Student: The target is hydroxymethylglutaryl-CoA lyase YngG: MPYPKKVTIKEVGPRDGLQNEPVWIATEDKITWINQLSRTGLSYIEITSFVHPKWIPALRDAIDVAKGIDREKGVTYAALVPNQRGLENALEGGINEACVFMSASETHNRKNINKSTSESLHILKQVNNDAQKANLTTRAYLSTVFGCPYEKDVPIEQVIRLSEALFEFGISELSLGDTIGAANPAQVETVLEALLARFPANQIALHFHDTRGTALANMVTALQMGITVFDGSAGGLGGCPYAPGSSGNAATEDIVYMLEQMDIKTNVKLEKLLSAAKWIEEKMGKPLPSRNLQVFKSS

The starting minibinder is: SEARREAQEAFDELWAVINDNGVDDDDLLYAIFELREMYEQVAGLEDDGSSLITPEEADEYYQYIIDNLEMLLAILRAELQ

A model of the two together, with the target as the first chain:
């Protein structure tokens, strides 16, 4: 079966990756790193989150980061936008795409967001409508698609129902999340068969966690089914920092290496990406889980 | 572990204050969401019997979560006065 000729990797390291690390990174270092990533050939970078700094003081630099980076032509700069205030800041910061999120699991959504899935859909519809009025596109993260720590299996009918509602609101893309890193290729095939019967492949992205080392295998299955968009985190940022060799987010350079060796184009210059990953590893003060980064360093 | 139980109790206390006072602050909810995700990742590794995290490492994460939840609760209580 032929693979796609081209894949888009959506880089989430500066937001999702850094947010899940307890190590503080100075604002100037965040800007430097995003500028390095912008020069790698990546076409999409989620750079920050616009949550009120009263509750998360480490995010007080979100607008400074957004205004301070060098904008590369052809790169979409995205941010997490939880509400109208966040949207206003995203517009001031020159963000091109607003990212919103909810869980597919009713229990997970209530424990993590304090809302039913119906309540979350209502909120996301409002953010999407306001973003459209401001000529921003929206991207929705749907977490727990491949497993929930509370409900275990999330019914595929629930995933379909939420996906239908989100696309009906006018989101540009849906990123399906393997929140606990429990997905396997057979499950990926089952879930994607159901979703691709209803939704076009070019609007679906996968956000696999590599907690159990299955992310690349799951991506190969998704590739064979026509998916061409995957989330990655340079260096594998966003993993558990005390579990070497285990990662939450799949490492962008590991994805790029695999795809390029399969003659699938990413437009990403792997050596530039590895240099950027090495740079942020030094700022983190600890080894990152990216396999290709560790090979690069030892050569 | 005691730190894991204490982290869960800290979440429960914060949610109780939020629900009892009808707090609807999406930024606060996002801050809690990030700490819950960290808790779920660590607790999930422990529940699976994973050798990727030691009990001591897990307790460091739980204590970090507790400290941050206590900060959020203190800020919230100050605003509700």
């Amino acid at each position: 079966m032929p693979y796609p000729k081209k894949v888009t990797i959506k880089e989430v390291g500066p937001r999702d990756g850094l947010q899940n690390e307890p190590v503080w990174i100075a604002t100037e270092d965040k800007i430097t790193w995003i500028n390095q990533l912008s020069r790698t050939g990546l076409s999409y970078i989620e750079i920050t989150s616009f949550v009120h700094p009263k509750w998360i003081p480490a995010l007080r630099d979100a607008i400074d980061v957004a205004k301070g980076i060098d904008r590369e032509k052809g790169v979409t700069y995205a941010a997490l936008v939880p509400n109208q205030r966040g949207l206003e800041n995203a517009l001031e910061g020159g963000i091109n795409e607003a990212c919103v999120f909810m869980s597919a699991s009713e229990t997970h959504n209530r424990k993590n967001i304090n809302k039913s899935t119906s309540e979350s859909l209502h909120i996301l519809k409002q953010v999407n409508n306001d973003a459209q009025k401001a000529n921003l596109t929206t991207r929705a993260y749907l977490s727990t698609v491949f497993g929930c720590p509370y409900e275990k299996d999330v019914p595929i009918e629930q995933v379909i129902r939420l996906s239908e509602a989100l696309f009906e609101f006018g989101i540009s893309e849906l990123s399906l999340g393997d929140t606990i890193g429990a997905a396997n290729p057979a499950q990926v095939e089952t879930v994607l068969e159901a979703l691709l019967a209803r939704f076009p492949a070019n609007q679906i992205a996968l956000h696999f966690h590599d907690t159990r080392g299955t992310a690349l295998a799951n991506m190969v299955t998704a590739l064979q089914m026509g998916i061409t968009v995957f989330d990655g985190s340079a260096g594998g940022l966003g993993g558990c920092p005390y579990a070497p060799g285990s990662s939450g987010n799949a490492a962008t350079e590991d994805i790029v290496y695999m795809l390029e060796q399969m003659d699938i184009k990413t437009n990403v210059k792997l050596e530039k990406l590895l240099s950027a990953a090495k740079w942020i590893e030094e700022k983190m003060g600890k080894p990152l889980p990216s396999r290709n980064l560790q090979v690069f360093k030892s050569s | 572990s005691e730190a894991r139980r204490e982290a869960q109790e800290a979440f429960d206390e914060l949610w109780a204050v939020i629900n009892d006072n009808g707090v609807d602050d999406d930024d606060l909810l996002y801050a809690i969401f990030e700490l819950r995700e960290m808790y779920e990742q660590v607790a999930g590794l422990e529940d699976d019997g994973s050798s990727l995290i030691t009990p001591e490492e897990a307790d460091e994460y739980y204590q970090y979560i507790i400290d941050n939840l206590e900060m959020l609760l203190a800020i919230l209580r100050a605003e509700l006065q």

Tutor: None of these binders has been made or tested, so structures and binding effects alike are predictions.

Student: Is the binder with Y30S predicted to be stronger or weaker than the starting design?

Tutor: Weaker, so the start remains our baseline. Y30, in the binder's second helix, hydrogen-bonds to target Q19 and rests against V51, I56, L80 and F101. With serine, no reliable bound arrangement emerges. Such a short side chain probably cannot span this largely hydrophobic patch.

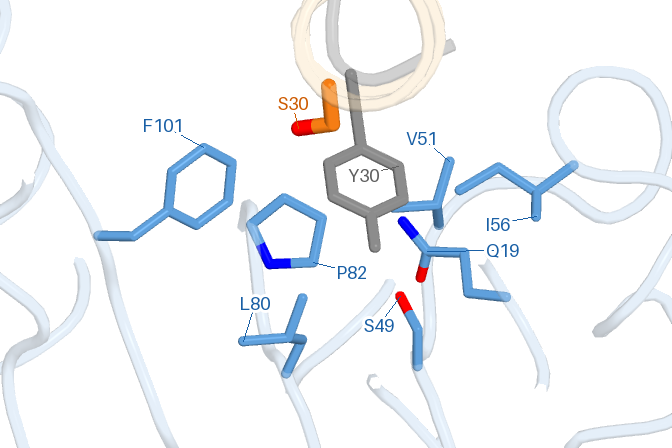
Y30S, with the old side chain gray, the new one orange, and target residues including Q19, V51, I56 and F101 blue. Each close-up shows one of several predicted models, with close polar atoms joined by dashes; the discussion ignores those that don't recur across predictions.

Student: Would swapping the baseline for the F33W candidate improve predicted binding?

Tutor: Yes, an improvement, and it becomes the baseline. F33 in helix 2 contacts target F101, N112 and I113. Tryptophan keeps those and also reaches M102, S103 and H108, suggesting that its larger ring system fills the site more completely. Elsewhere, binder W15 and L29 gain contact with target I113, and binder E34 with target Q19.

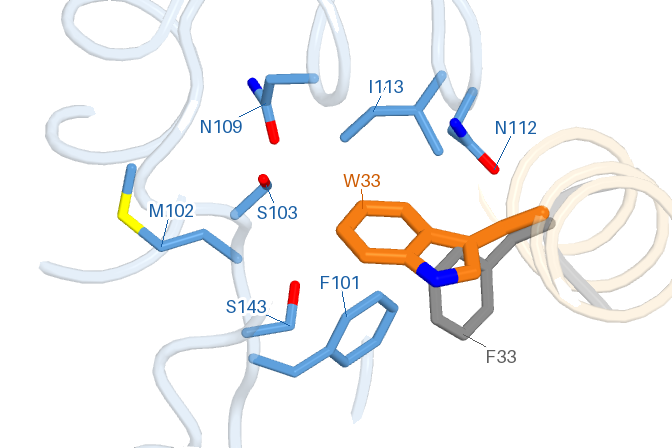
F33W among target residues including F101, M102, S103, N112 and I113.

Student: Is it true that E60W would leave binding unaffected?

Tutor: Yes, essentially unaffected in the prediction, so the baseline stays. E60 in helix 3 has no consistent contact with the target, while tryptophan reaches target P22. A ring against proline is chemically reasonable, but an added contact need not bring a benefit.

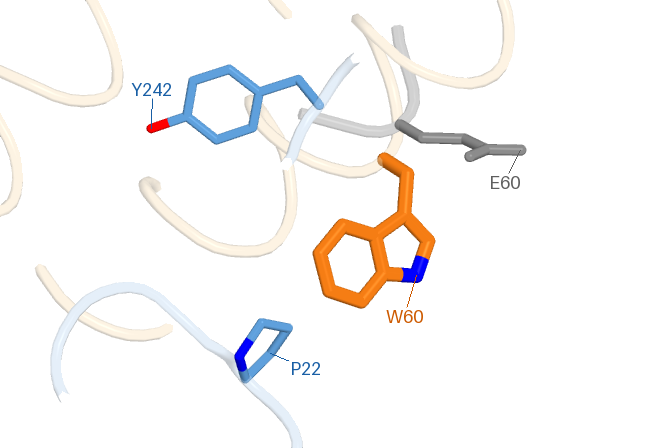
E60W with target P22 and Y242.

Student: How would binding shift if the binder took on E60K?

Tutor: It is not expected to shift, and the replacement is set aside. Lysine lies against target Y242, a contact glutamate lacks. Since even reversing the charge changes little, charge at this position seems to matter little by itself.

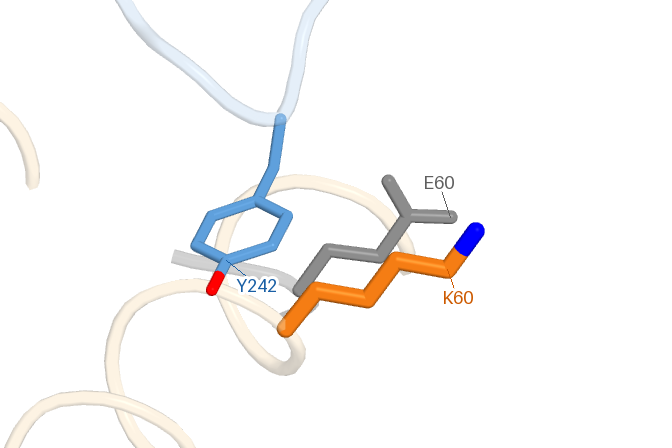
E60K with target Y242.

Student: Is E40P harmful or helpful to the complex?

Tutor: Harmful, by prediction, so we keep E40. This helix 2 glutamate hydrogen-bonds to target H108, N112 and Y150, and sits against P149 and Y150. Proline retains only the P149 contact, although binder E37 picks up a hydrogen bond to target H108. The lost bonds may explain the drop, and proline, lacking a backbone NH, may also disturb the helix.

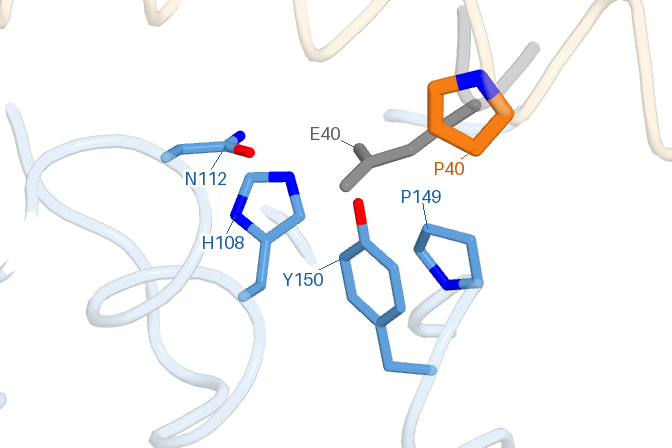
E40P with target H108, N112, P149 and Y150.

Student: Which better describes the E60R+Y61T candidate: a stronger binder than the baseline, or a weaker one?

Tutor: A stronger one, as modelled, and both helix 3 replacements carry forward. Arginine meets target Y242, where glutamate has no steady partner. Threonine keeps tyrosine's contact with target P241 and adds C240, while binder I53 gains target A243. A smaller residue at 61 may let this target loop settle closer, but neither replacement appears alone, so the credit belongs to the pair.

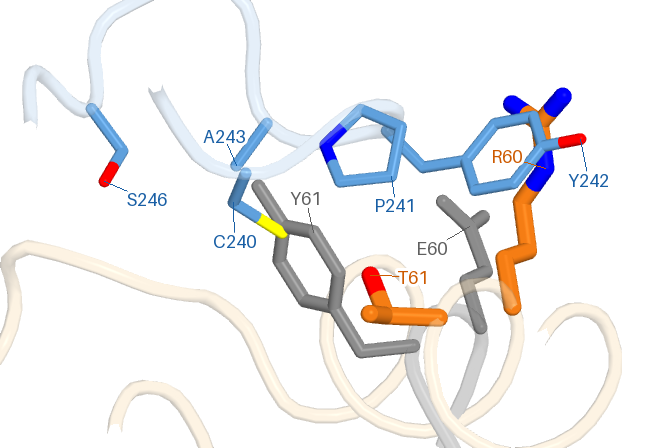
E60R+Y61T beside target C240, P241, Y242, A243 and S246.

Student: Would moving to R36I+L45F give us a better binder?

Tutor: No, a large predicted setback, and the baseline holds. In helix 2, isoleucine keeps R36's contact with target N112 but cannot form its hydrogen bond to Y150. Phenylalanine presses on target T211, which L45 only grazes. Binder E40 also loses its hydrogen bond to target N112, and binder E37 and E57 lose target H108 and A243, respectively. A disturbed polar network is plausible, though either replacement could be responsible.

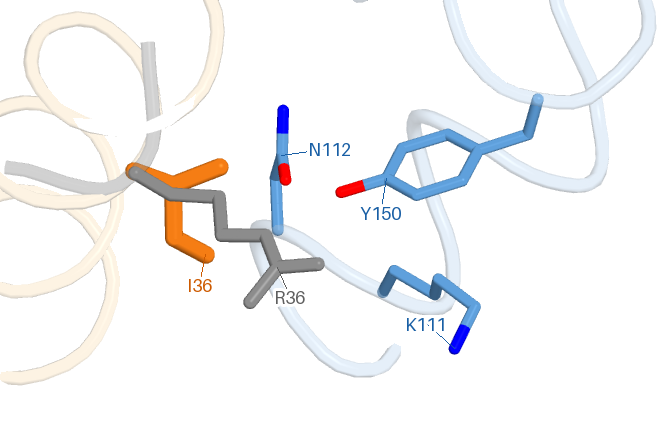
R36I with target K111, N112 and Y150.

Student: Is it true that A31V+W33F would make no difference to binding?

Tutor: No, computed binding drops, so neither is kept. Valine in helix 2 touches target W55 and I56, just as alanine does. Returning to phenylalanine gives up target M102, S103 and H108, and binder W15 and L29 lose target I113, though binder Y30 gains a hydrogen bond to target R15. This fits the earlier advantage of tryptophan, but leaves valine's own effect unknown.

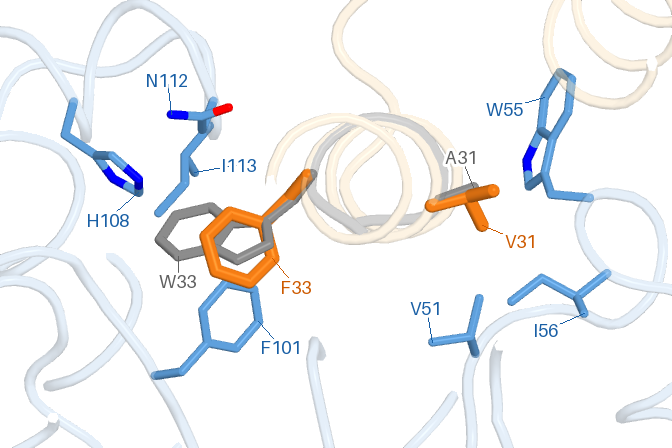
A31V+W33F with target residues including W55, I56, F101, H108 and I113.

Student: How would binding respond to E57F?

Tutor: It is predicted to weaken, so E57 stays. This helix 3 glutamate lies against target Y242 and A243. Phenylalanine keeps both and adds P244, while binder I75 loses target K54. These contacts do not clearly explain the decline.

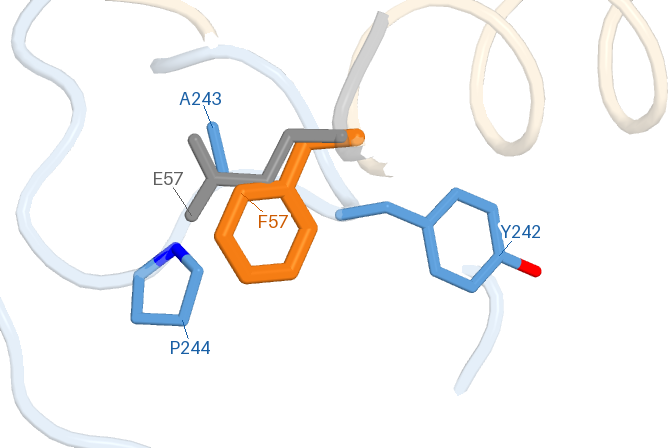
E57F with target Y242, A243 and P244.

Student: Does L52S+I75F help or harm the complex?

Tutor: Neither; the prediction is roughly neutral, and the baseline is unchanged. Binder loop residue L52 only skims target T211 and S246, and serine is similarly marginal near A243, G245 and S246. In helix 3, phenylalanine keeps I75's contact with target W55 but loses K54. Both changes may be tolerated, or their effects may cancel.

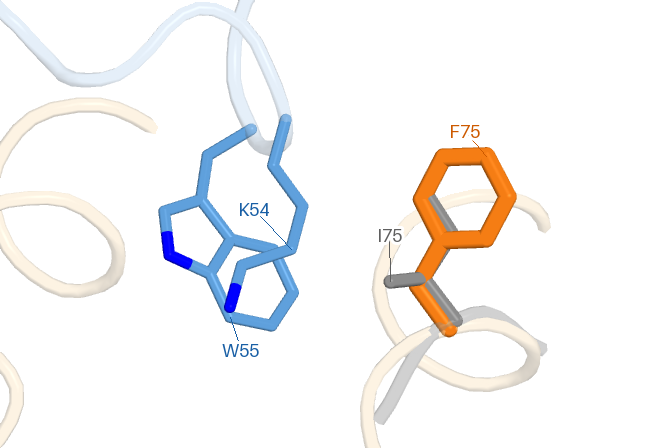
I75F with target K54 and W55.

Student: Is D27H+W33V a stronger or a weaker binder than the baseline?

Tutor: Far weaker in the prediction, so both are dropped. Histidine in helix 2 preserves D27's hydrogen bonds to target N83 and the H52 backbone and adds contact with P82, but forfeits the salt bridge to R85. Valine loses tryptophan's reach to target M102, S103 and H108. Losing both a charge pair and a broad ring probably outweighs the hydrogen bonds gained elsewhere, though their shares cannot be separated.

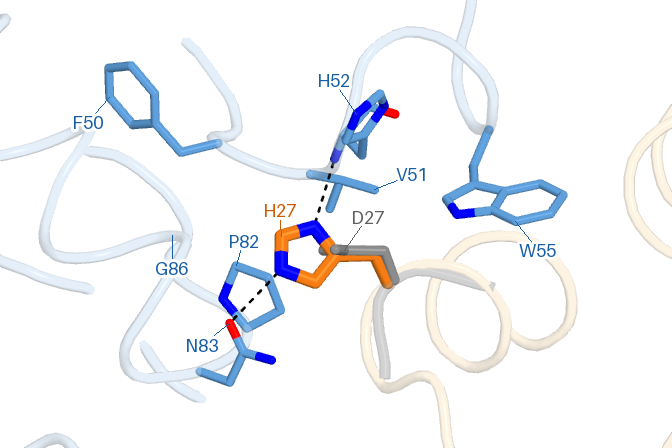
D27H with target residues including V51, H52, P82 and N83.

Student: Would trading the baseline for L28Y+D48T improve binding?

Tutor: No, it is a predicted setback, and we keep the baseline. Both positions are in helix 2. Tyrosine contacts target W55 as leucine does, but neutral threonine only brushes target R212, with which D48 forms a salt bridge. Binder D24 also loses its salt bridge to target K115, while binder D25 gains one to target R85. Lost charge pairing may contribute, but neither replacement is isolated.

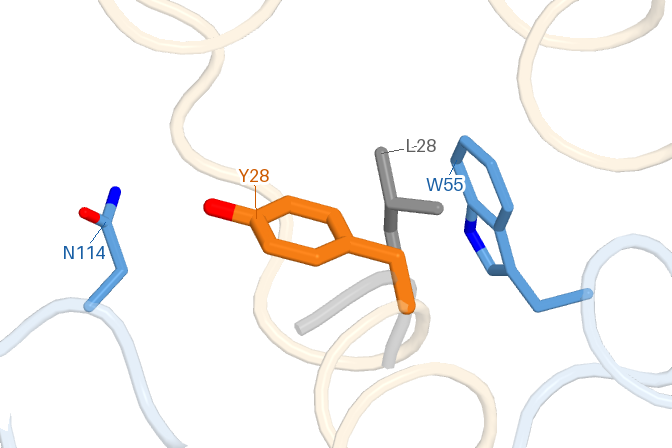
L28Y with target W55 and N114.

Student: Would L45M+R60F leave binding as it is?

Tutor: No, modelled binding falls, so neither is adopted. Methionine, like leucine, makes only glancing contact with target S246, and it loses a faint touch on T211. Phenylalanine meets target Y242 as arginine does. Such similar contacts leave the result unexplained.

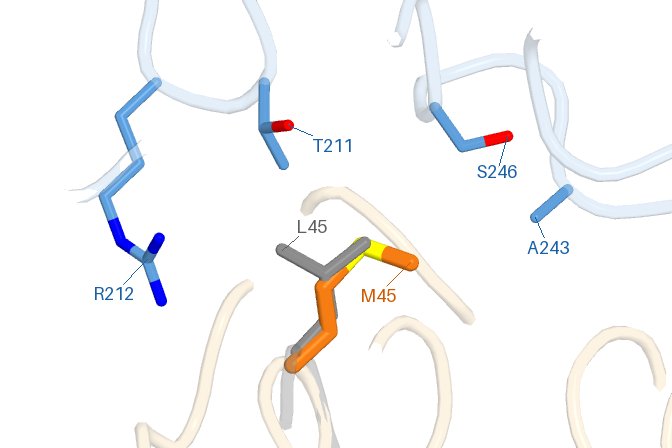
L45M with target T211, R212, A243 and S246.

Student: How would binding change with M71F?

Tutor: The prediction shows essentially no shift, so the baseline keeps methionine. Either side chain at this helix 3 position rests on target P57, apparently exchanging one hydrophobic contact for a comparable one.

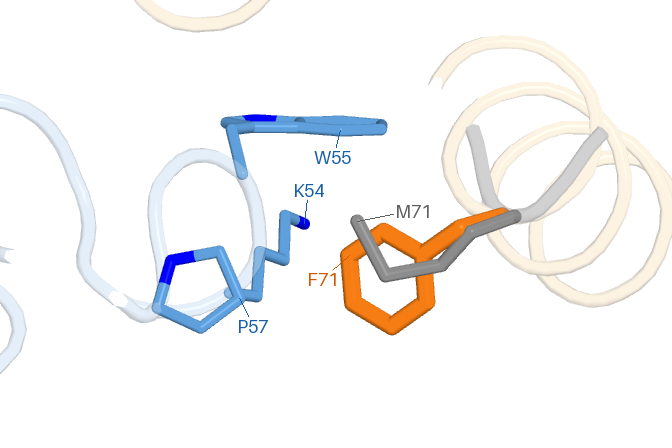
M71F with target K54, W55 and P57.

Student: Is M71F+I75T harmful or helpful?

Tutor: Helpful, by prediction, and this candidate becomes the baseline. F71 now reaches target W55 as well as P57, while threonine keeps I75's contact with target W55 and releases K54. Binder A31 loses target W55, and binder T61 loses target P241. Since M71F alone is neutral, I75T makes the difference when F71 is present, perhaps because its smaller side chain makes room for the ring.

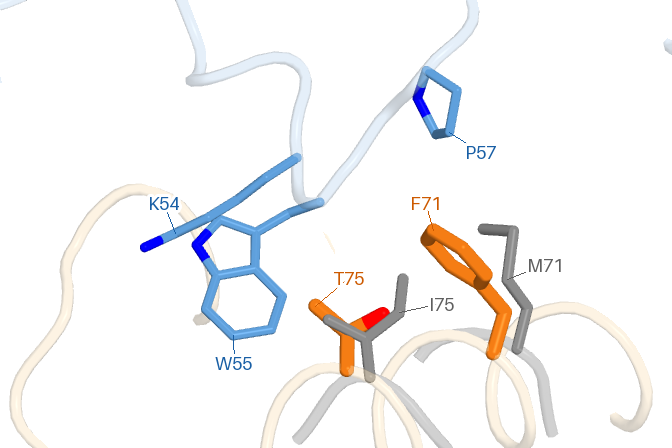
M71F+I75T with target K54, W55 and P57.

Student: Does E40N make a stronger binder or a weaker one?

Tutor: Neither; it is predicted to bind equivalently, and E40 stays. Asparagine keeps the hydrogen bond to target Y150 and the contact with P149. It loses the bonds to target H108 and N112, but binder E37 takes those over; binder R36 loses its bond to target Y150. This partial compensation, with no proline to strain the helix, may explain why it fares better than E40P.

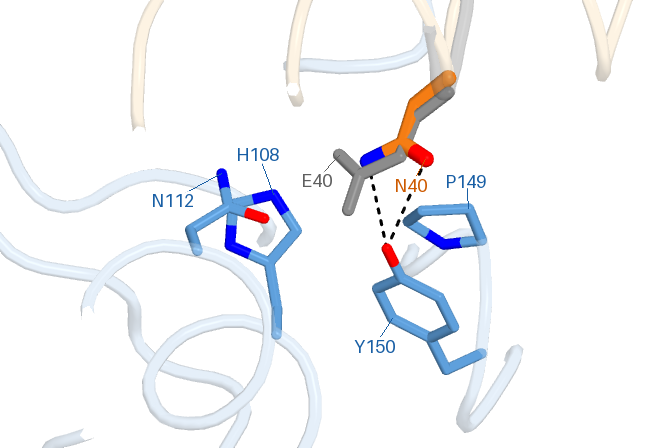
E40N with target H108, N112, P149 and Y150.

Student: Would switching to E34K+E37A be an improvement?

Tutor: No, a large setback in predicted binding, so neither helix 2 replacement is kept. Lysine still touches target Q19 and adds I56, but loses E34's hydrogen bond to Q19. Alanine gives up E37's contact with target H108 and scarcely reaches N112. Binder R36 loses its bond to target Y150, and binder F71 its contact with target W55. Lost polar contacts or the more positive charge could be responsible, and the two replacements cannot be judged separately.

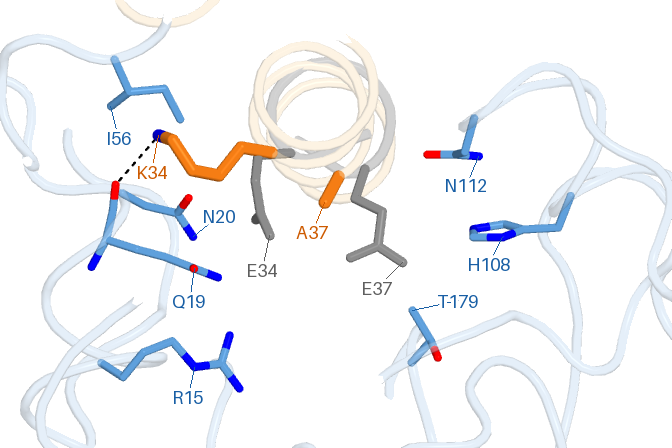
E34K+E37A with target residues including R15, Q19, I56, H108 and N112.

Student: Which design comes out best overall?

Tutor: The one carrying F33W+E60R+Y61T+M71F+I75T, predicted to bind far better than the start, with a confidently modelled interface: SEARREAQEAFDELWAVINDNGVDDDDLLYAIWELREMYEQVAGLEDDGSSLITPEEADRTYQYIIDNLEFLLATLRAELQ

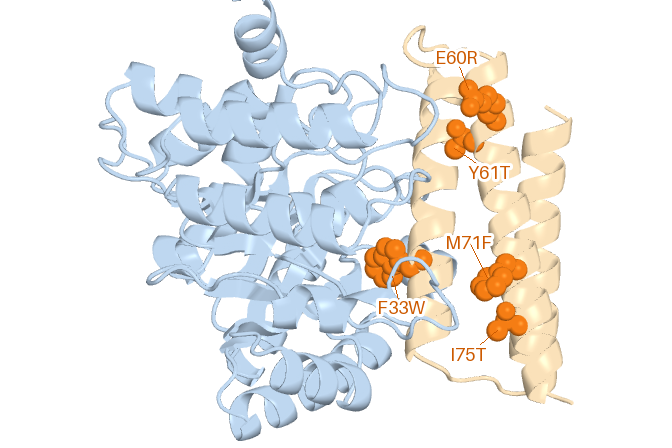
The whole final complex, with the target pale blue, the binder pale orange, and side chains that differ from the start as orange spheres.

Student: What does this target want from a binder?

Tutor: The predictions favor large aromatics in binder helix 2: tyrosine at 30, which ends up against target P82 and F101, and tryptophan at 33, spanning target F101, H108 and I113. Around them, they favor keeping binder D27 and D48 opposite target R85 and R212, binder E34 at target Q19, and the polar binder residues R36, E37 and E40 facing target H108, N112 and Y150. Much of that polar evidence comes from paired replacements, and asparagine also serves at 40.

In helix 3, they favor R60 with T61 along the target loop from C240 to Y242, and F71 with T75 around target W55. They argue against shrinking binder positions 30 or 33, placing proline at 40 or phenylalanine at 57, and combinations that strip salt bridges or hydrogen bonds from helix 2. Extra aromatic bulk helps at 33, but tryptophan at 60 or phenylalanine alone at 71 brings no predicted gain.